Side-chain substitutions in a minibinder against a putative bacterial transcriptional regulator

The surface this minibinder covers on its target, a putative bacterial transcriptional regulator, is mostly helical, with leucine, valine, methionine and aromatic side chains lying among charged ones. The 93-residue binder meets it with its first and third helices.

Target sequence: MLPVKRQNLGELEMAVLEHLWTSASGDAKGVHKSIGTQRGISLNTIQSTLERLFRKQLLKREKISHSYVYSPSVQRGELMTQLIDDVVKTLSGGKTDYLLSAFIDYAAREDESSLDRLEQLIAQRRADEPSDKNE

Starting binder: SPEDTPSDQFWMKGATALQDLQAALRHSQAGAPAEELLREADDVDRQADDIGRLIRETAGEISPEDRLDQKLFLSLLRQLTKVFKDQVREAAQ

Folding the sequences together gives this model.
């Protein structure tokens, strides 16, 4: 079963992630100074938010002295892929083929260049795979 | 790069829209009325409109390949929302 509930990020969780994607890393005090103080949010709430993101595997951490320094374990693109996967699987009931066909048709109607780009992405994917096929 | 780059703005808006669609799906599974679900989906469509404006306004600040990838994402978001609306309408018959 897909962990749909792991993709439900609150506004503060998204703000913390955005800050850490920009700053690469930070401890709770640094995050609190950057985004917590202006919002009236306590250091404890920032700490709890960082811990939740770590438990969701969206952050990694290293203990330095008496505190944790957090950094992203996934990038924005990877998070978007997880969100898309959850929505697609829920809508299709696990049968994604018809959604793929509908998406291709829709994208081509909106912009014919979409088909050219999709062909490029497929070609890139195949070029990145030759080590798996033992050719 | 700046903290609020065009790519950052795009991905935050895209993530928000997908999460709102996820929420509408959860509400559907919980038995929410069709009119409420369609309003939630219309809100996602309005967010998609905003994403489309952002893509056009920032076209000169991102690579042509990134812009086309953003357009592909927007097309996907629109199609997912449309499929959801169709399912809600069909279930209400």

All structures here are generated by a model, and their binding effects are predicted, not measured. Each candidate is made from the template, the best design so far, and compared with it.

1. Predicted engagement of the target by the Leu72→Met + Leu80→Lys candidate wanes sharply. In the template's third helix, Leu72 rests against target Ser114, Arg117 and Leu118, and Leu80 against target Val87, Val88 and Leu91. The candidate cannot be placed reliably, so its contacts are unknown. Burying lysine's charge among nonpolar groups is a plausible cause, although the two mutations are not separated. Neither is kept.

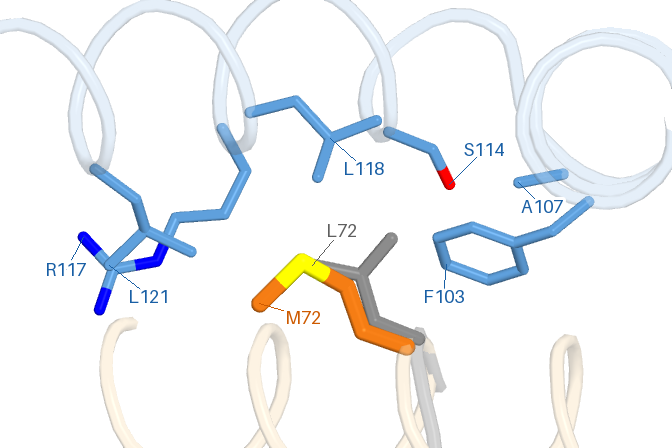
Leu72→Met is laid onto the template's pose, with the old side chain gray, the new one orange and target residues, including Ser114, Arg117 and Leu118, blue. Only one of the repeated predictions is pictured each time, with dashes for its possible hydrogen bonds; the discussion ignores those that don't recur across predictions.

2. The Gln79→Ala candidate should bind the target more tightly than the template. Glutamine in helix 3 touches target Ala102, whereas alanine meets both Ala102 and Phe103. Binder Leu80 also reaches target Leu99, and binder Glu65 forms a salt bridge with target Arg117. A small nonpolar side chain probably lets the helix seat more closely. This candidate becomes the template.

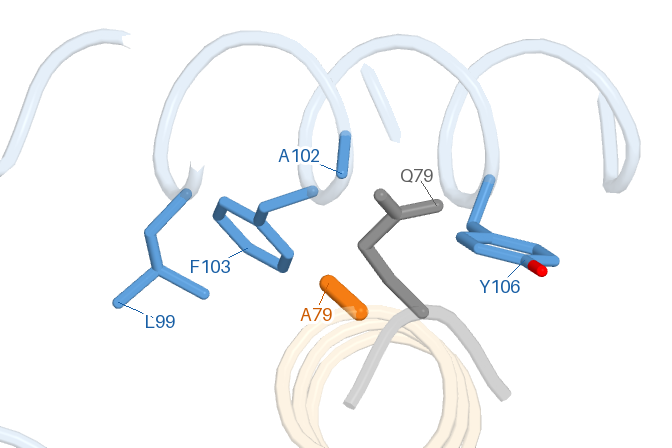
Gln79→Ala is shown with target Leu99, Ala102, Phe103 and Tyr106.

3. For Trp11→Phe + Arg26→Leu, both in helix 1, the model expects binding to rise. Phenylalanine keeps tryptophan's contacts with target Met14, Trp21, Arg76, Leu79 and Met80. Position 26 gives up a hydrogen bond to target Asn8 and now only grazes Thr90, while binder Gln22 switches its hydrogen bond from target Asp86 to Thr90. The gain cannot be assigned to either mutation alone, and both are carried forward.

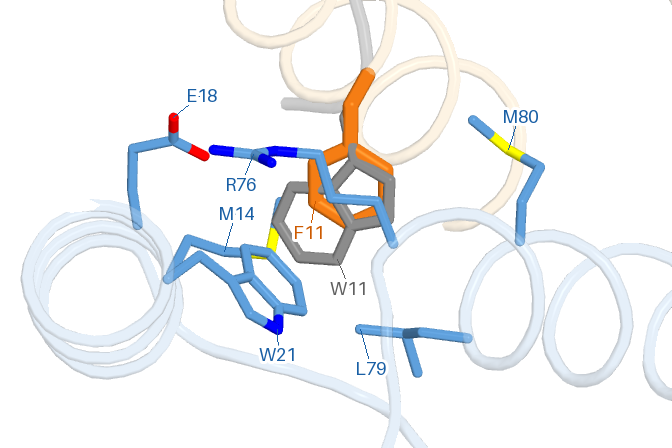
Trp11→Phe is shown with target Met14, Trp21, Arg76, Leu79 and Met80.

4. Modelled engagement persists almost unchanged with Lys82→Leu + Asp86→Gln. Both helix 3 positions lose hydrogen bonds to target Tyr98, but Leu82 still lies against target Tyr106 and Gln86 against Tyr98. Those bonds may contribute little, since water can serve as an alternative partner. The template stays.

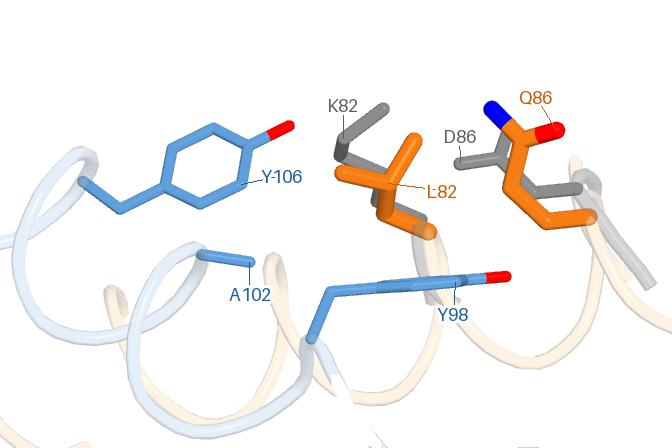
Lys82→Leu + Asp86→Gln is shown with target Tyr98, Ala102 and Tyr106.

5. The Ser75→Ala candidate should bind about as well as the template. Serine in helix 3 makes a hydrogen bond to the backbone of target Ala107. Alanine cannot, but it preserves the packing against target Phe103, Tyr106 and Ala107, which suggests that fit matters more here than the hydroxyl. Serine is retained.

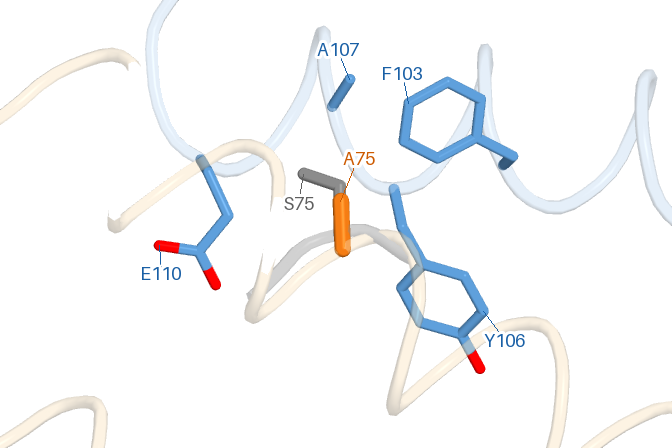
Ser75→Ala is shown with target Phe103, Tyr106 and Ala107.

6. For Leu18→Lys + Lys71→Thr, the model expects binding to fall steeply. Leu18 in helix 1 sits on target Leu83 and Ile84. In a shifted pose, its replacement leaves Ile84, lies along target Leu79, Gln82 and Leu83, and pairs with Asp86. In helix 3, Thr71 still touches target Glu110 but lacks lysine's salt bridge to Asp111. A charge on the hydrophobic patch may displace the binder, though the lost bridge could also matter. Both mutations are discarded.

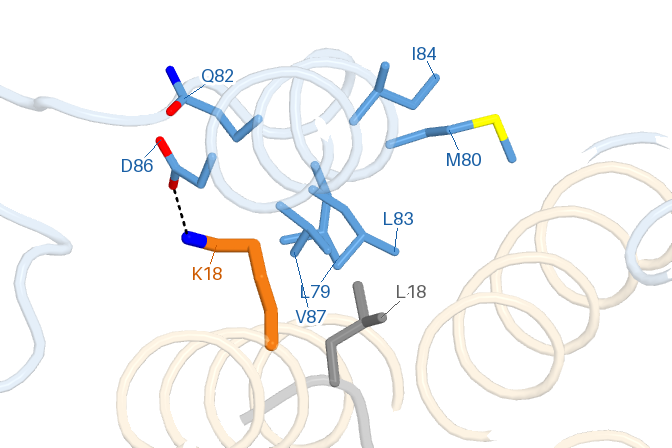
Leu18→Lys is shown with target Leu79, Gln82, Leu83, Ile84 and Asp86.

7. With Lys82→Leu alone, computed engagement stays about level. As in candidate 4, leucine loses the hydrogen bond to target Tyr98 and keeps the contact with Tyr106. It apparently substitutes adequately for lysine's hydrocarbon stem, and the template is unchanged.

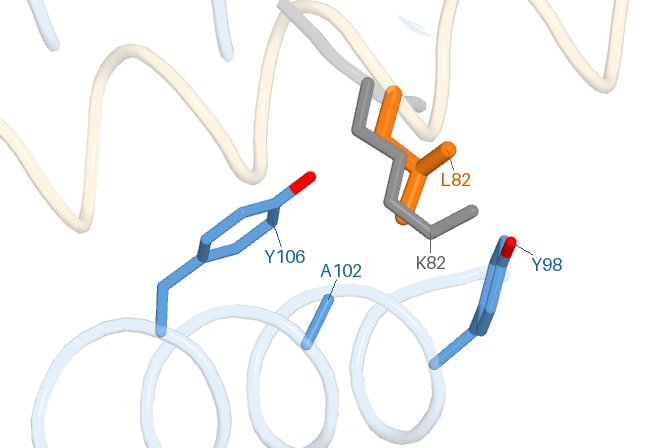
Lys82→Leu is shown with target Tyr98, Ala102 and Tyr106.

8. The Phe10→Arg + Leu25→Gln candidate should bind roughly as tightly as the template. Both sites are in helix 1, where neither residue at position 10 has a lasting target contact. Leu25 touches target Val87, Thr90 and Leu91; glutamine keeps the first two and donates a hydrogen bond to the Val87 backbone. This may offset binder Gln22 losing its Val87 contact and its bond to Thr90. The pair is not adopted.

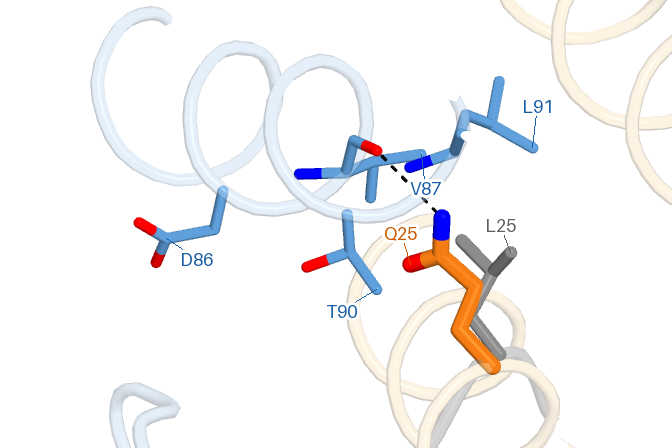
Leu25→Gln is shown with target Val87, Thr90 and Leu91.

9. For Leu21→Ala, the model expects binding to hold. Leucine in helix 1 leans on target Val87, which alanine scarcely reaches. Other binder residues also cover that valine, perhaps making this contact dispensable. The template keeps leucine.

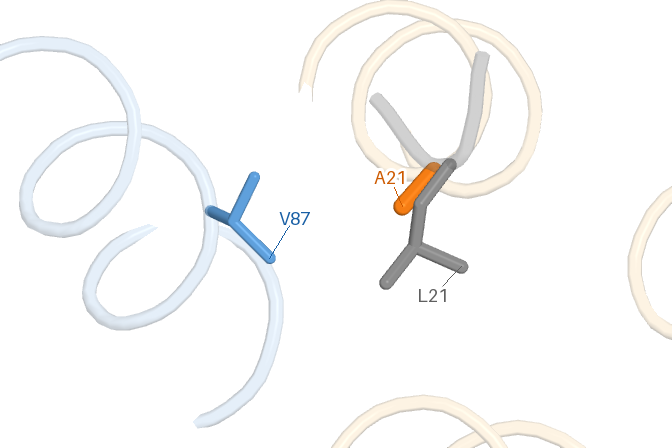
Leu21→Ala is shown with target Val87.

10. Predicted engagement intensifies with Asp8→Gly. The aspartate in helix 1 forms a salt bridge with target Arg76 but also lies against the like-charged Glu18. Glycine loses the bridge and only brushes Glu18. Meanwhile, binder Pro2 settles on target Glu18 and His19, and binder Glu3 pairs with target Arg39. Relief of repulsion and the new loop contacts probably outweigh the lost bridge. This candidate becomes the template.

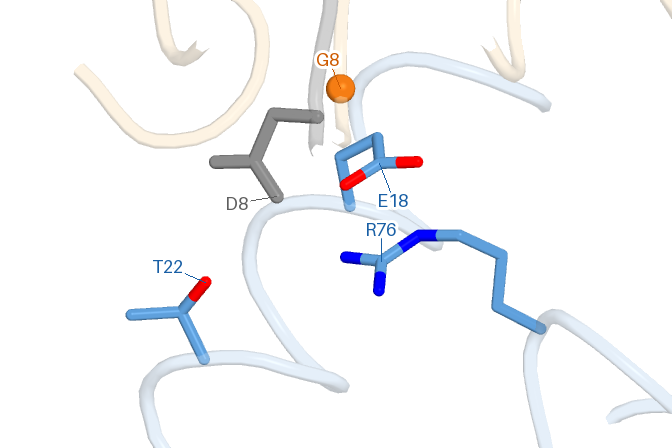
Asp8→Gly is shown with target Glu18, Thr22 and Arg76.

11. The Asp86→Val candidate should bind about as well as the template. Valine in helix 3 stays against target Tyr98, and binder Val83 gains contact with target Lys95, but the hydrogen bonds from binder positions 82 and 86 to Tyr98 disappear. Packing again seems sufficient here. Aspartate is retained.

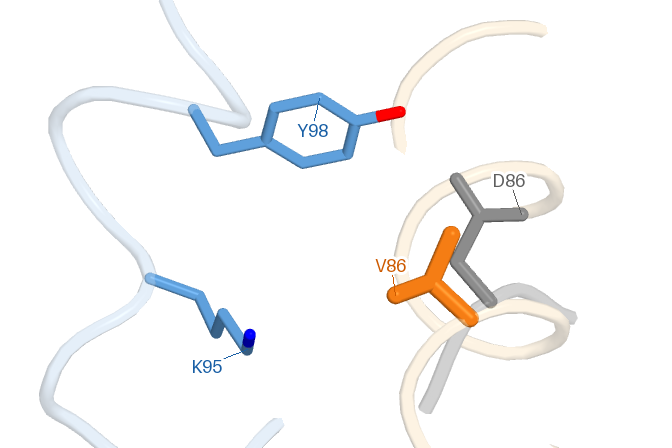
Asp86→Val is shown with target Lys95 and Tyr98.

12. For Gln87→Met, the model expects little change in binding. Glutamine in helix 3 makes only glancing contact with target Leu91 and Lys95, whereas methionine rests on both. The contacts do not explain why this added packing brings no gain. The template stays.

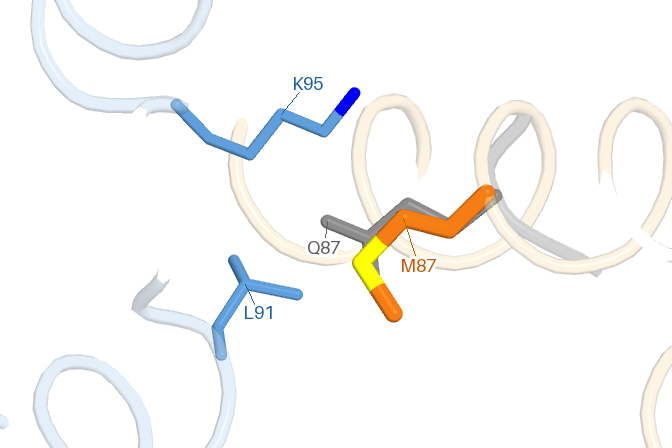
Gln87→Met is shown with target Leu91 and Lys95.

13. Modelled engagement is essentially unaltered by Ala30→Phe. Neither side chain at this helix 1 position touches the target consistently, so the added ring presumably has nothing to bury itself against. It is not kept.

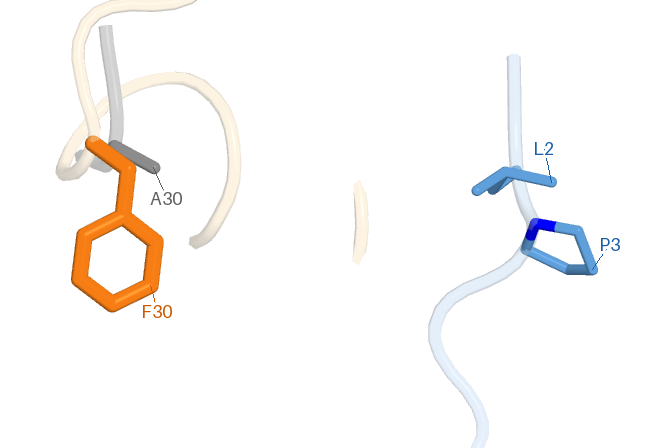
Ala30→Phe is shown with target Leu2 and Pro3.

14. The Glu3→Ile candidate should bind much as the template does. Isoleucine preserves this loop residue's contacts with target Ala15 and Glu18 but loses the salt bridge to Arg39. That bridge alone is therefore unlikely to explain the gain in candidate 10. Glutamate remains.

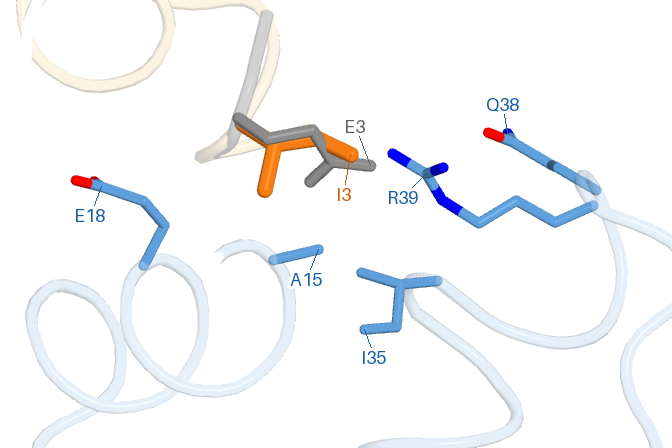
Glu3→Ile is shown with target Ala15, Glu18 and Arg39.

15. For Met12→Lys + Leu80→Val, the model expects binding to hold. Lys12 in helix 1 keeps methionine's contact with target Met14 and adds Glu11. Val80 in helix 3 touches target Val87 and Leu99, as leucine does. Unlike the lysine of candidate 1, valine keeps position 80 nonpolar, which may be why it is tolerated. Neither mutation is adopted.

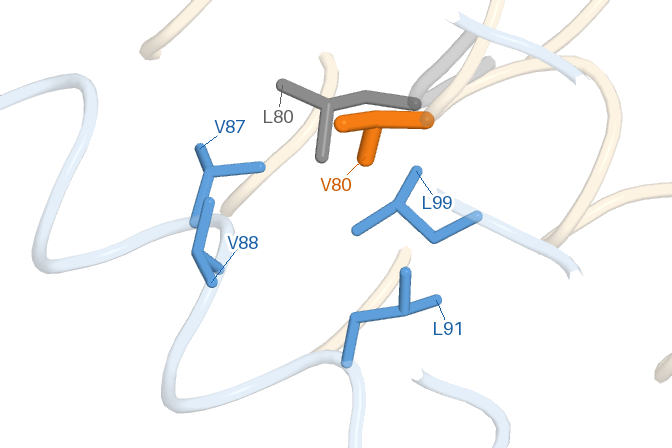
Leu80→Val is shown with target Val87, Val88, Leu91 and Leu99.

16. Computed engagement persists at about the same level with Leu68→Gly. Leucine in helix 3 lies across target Ser113, Ser114 and Arg117, while glycine merely skims Arg117. Covering such polar residues probably yields little hydrophobic benefit. The template stays.

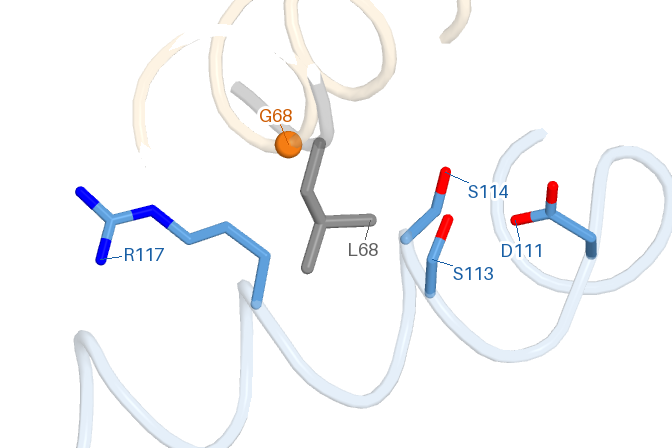
Leu68→Gly is shown with target Ser113, Ser114 and Arg117.

The best design overall is candidate 10, which carries Asp8→Gly + Trp11→Phe + Arg26→Leu + Gln79→Ala. It is predicted to bind far better than the starting binder, and its interface is modelled with confidence.

Final binder: SPEDTPSGQFFMKGATALQDLQAALLHSQAGAPAEELLREADDVDRQADDIGRLIRETAGEISPEDRLDQKLFLSLLRALTKVFKDQVREAAQ

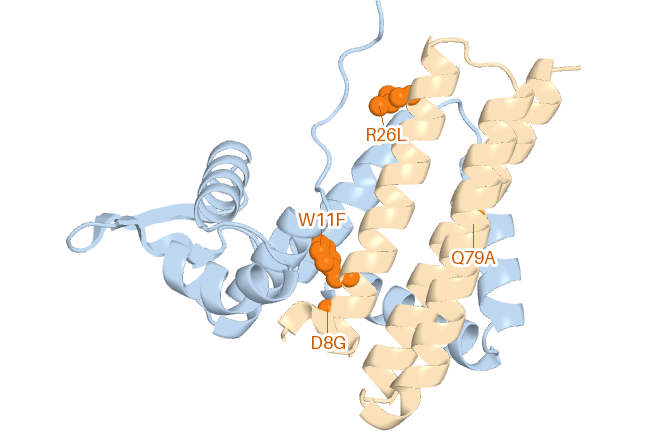
The final complex is shown with the target pale blue, the binder pale orange and the side chains that differ from the start as orange spheres.

The predictions favor a binder that covers this target's nonpolar patches with nonpolar side chains. Helix 1 supplies aromatic Phe11 beside target Trp21 and Met80, and aliphatic Leu18 on target Leu83 and Ile84. Helix 3 supplies Leu72, Phe73 and Leu76 over the region of target Ile84 and Phe103, although their individual contributions are untested. Binder position 79 does better with small alanine than with glutamine, position 75 accepts serine or alanine, and position 80 accepts leucine or valine. Near target Glu18, glycine is favored over aspartate at binder position 8.

The models tolerate shorter side chains at binder positions 21 and 68 and the loss of hydrogen bonds to target Tyr98, and they do not reward more hydrophobic residues at binder positions 30 and 87. They argue most against lysine at binder positions 18 and 80, with the caution that each is seen only alongside a second mutation. It is therefore prudent also to preserve binder Leu72 and the salt bridge from binder Lys71 to target Asp111.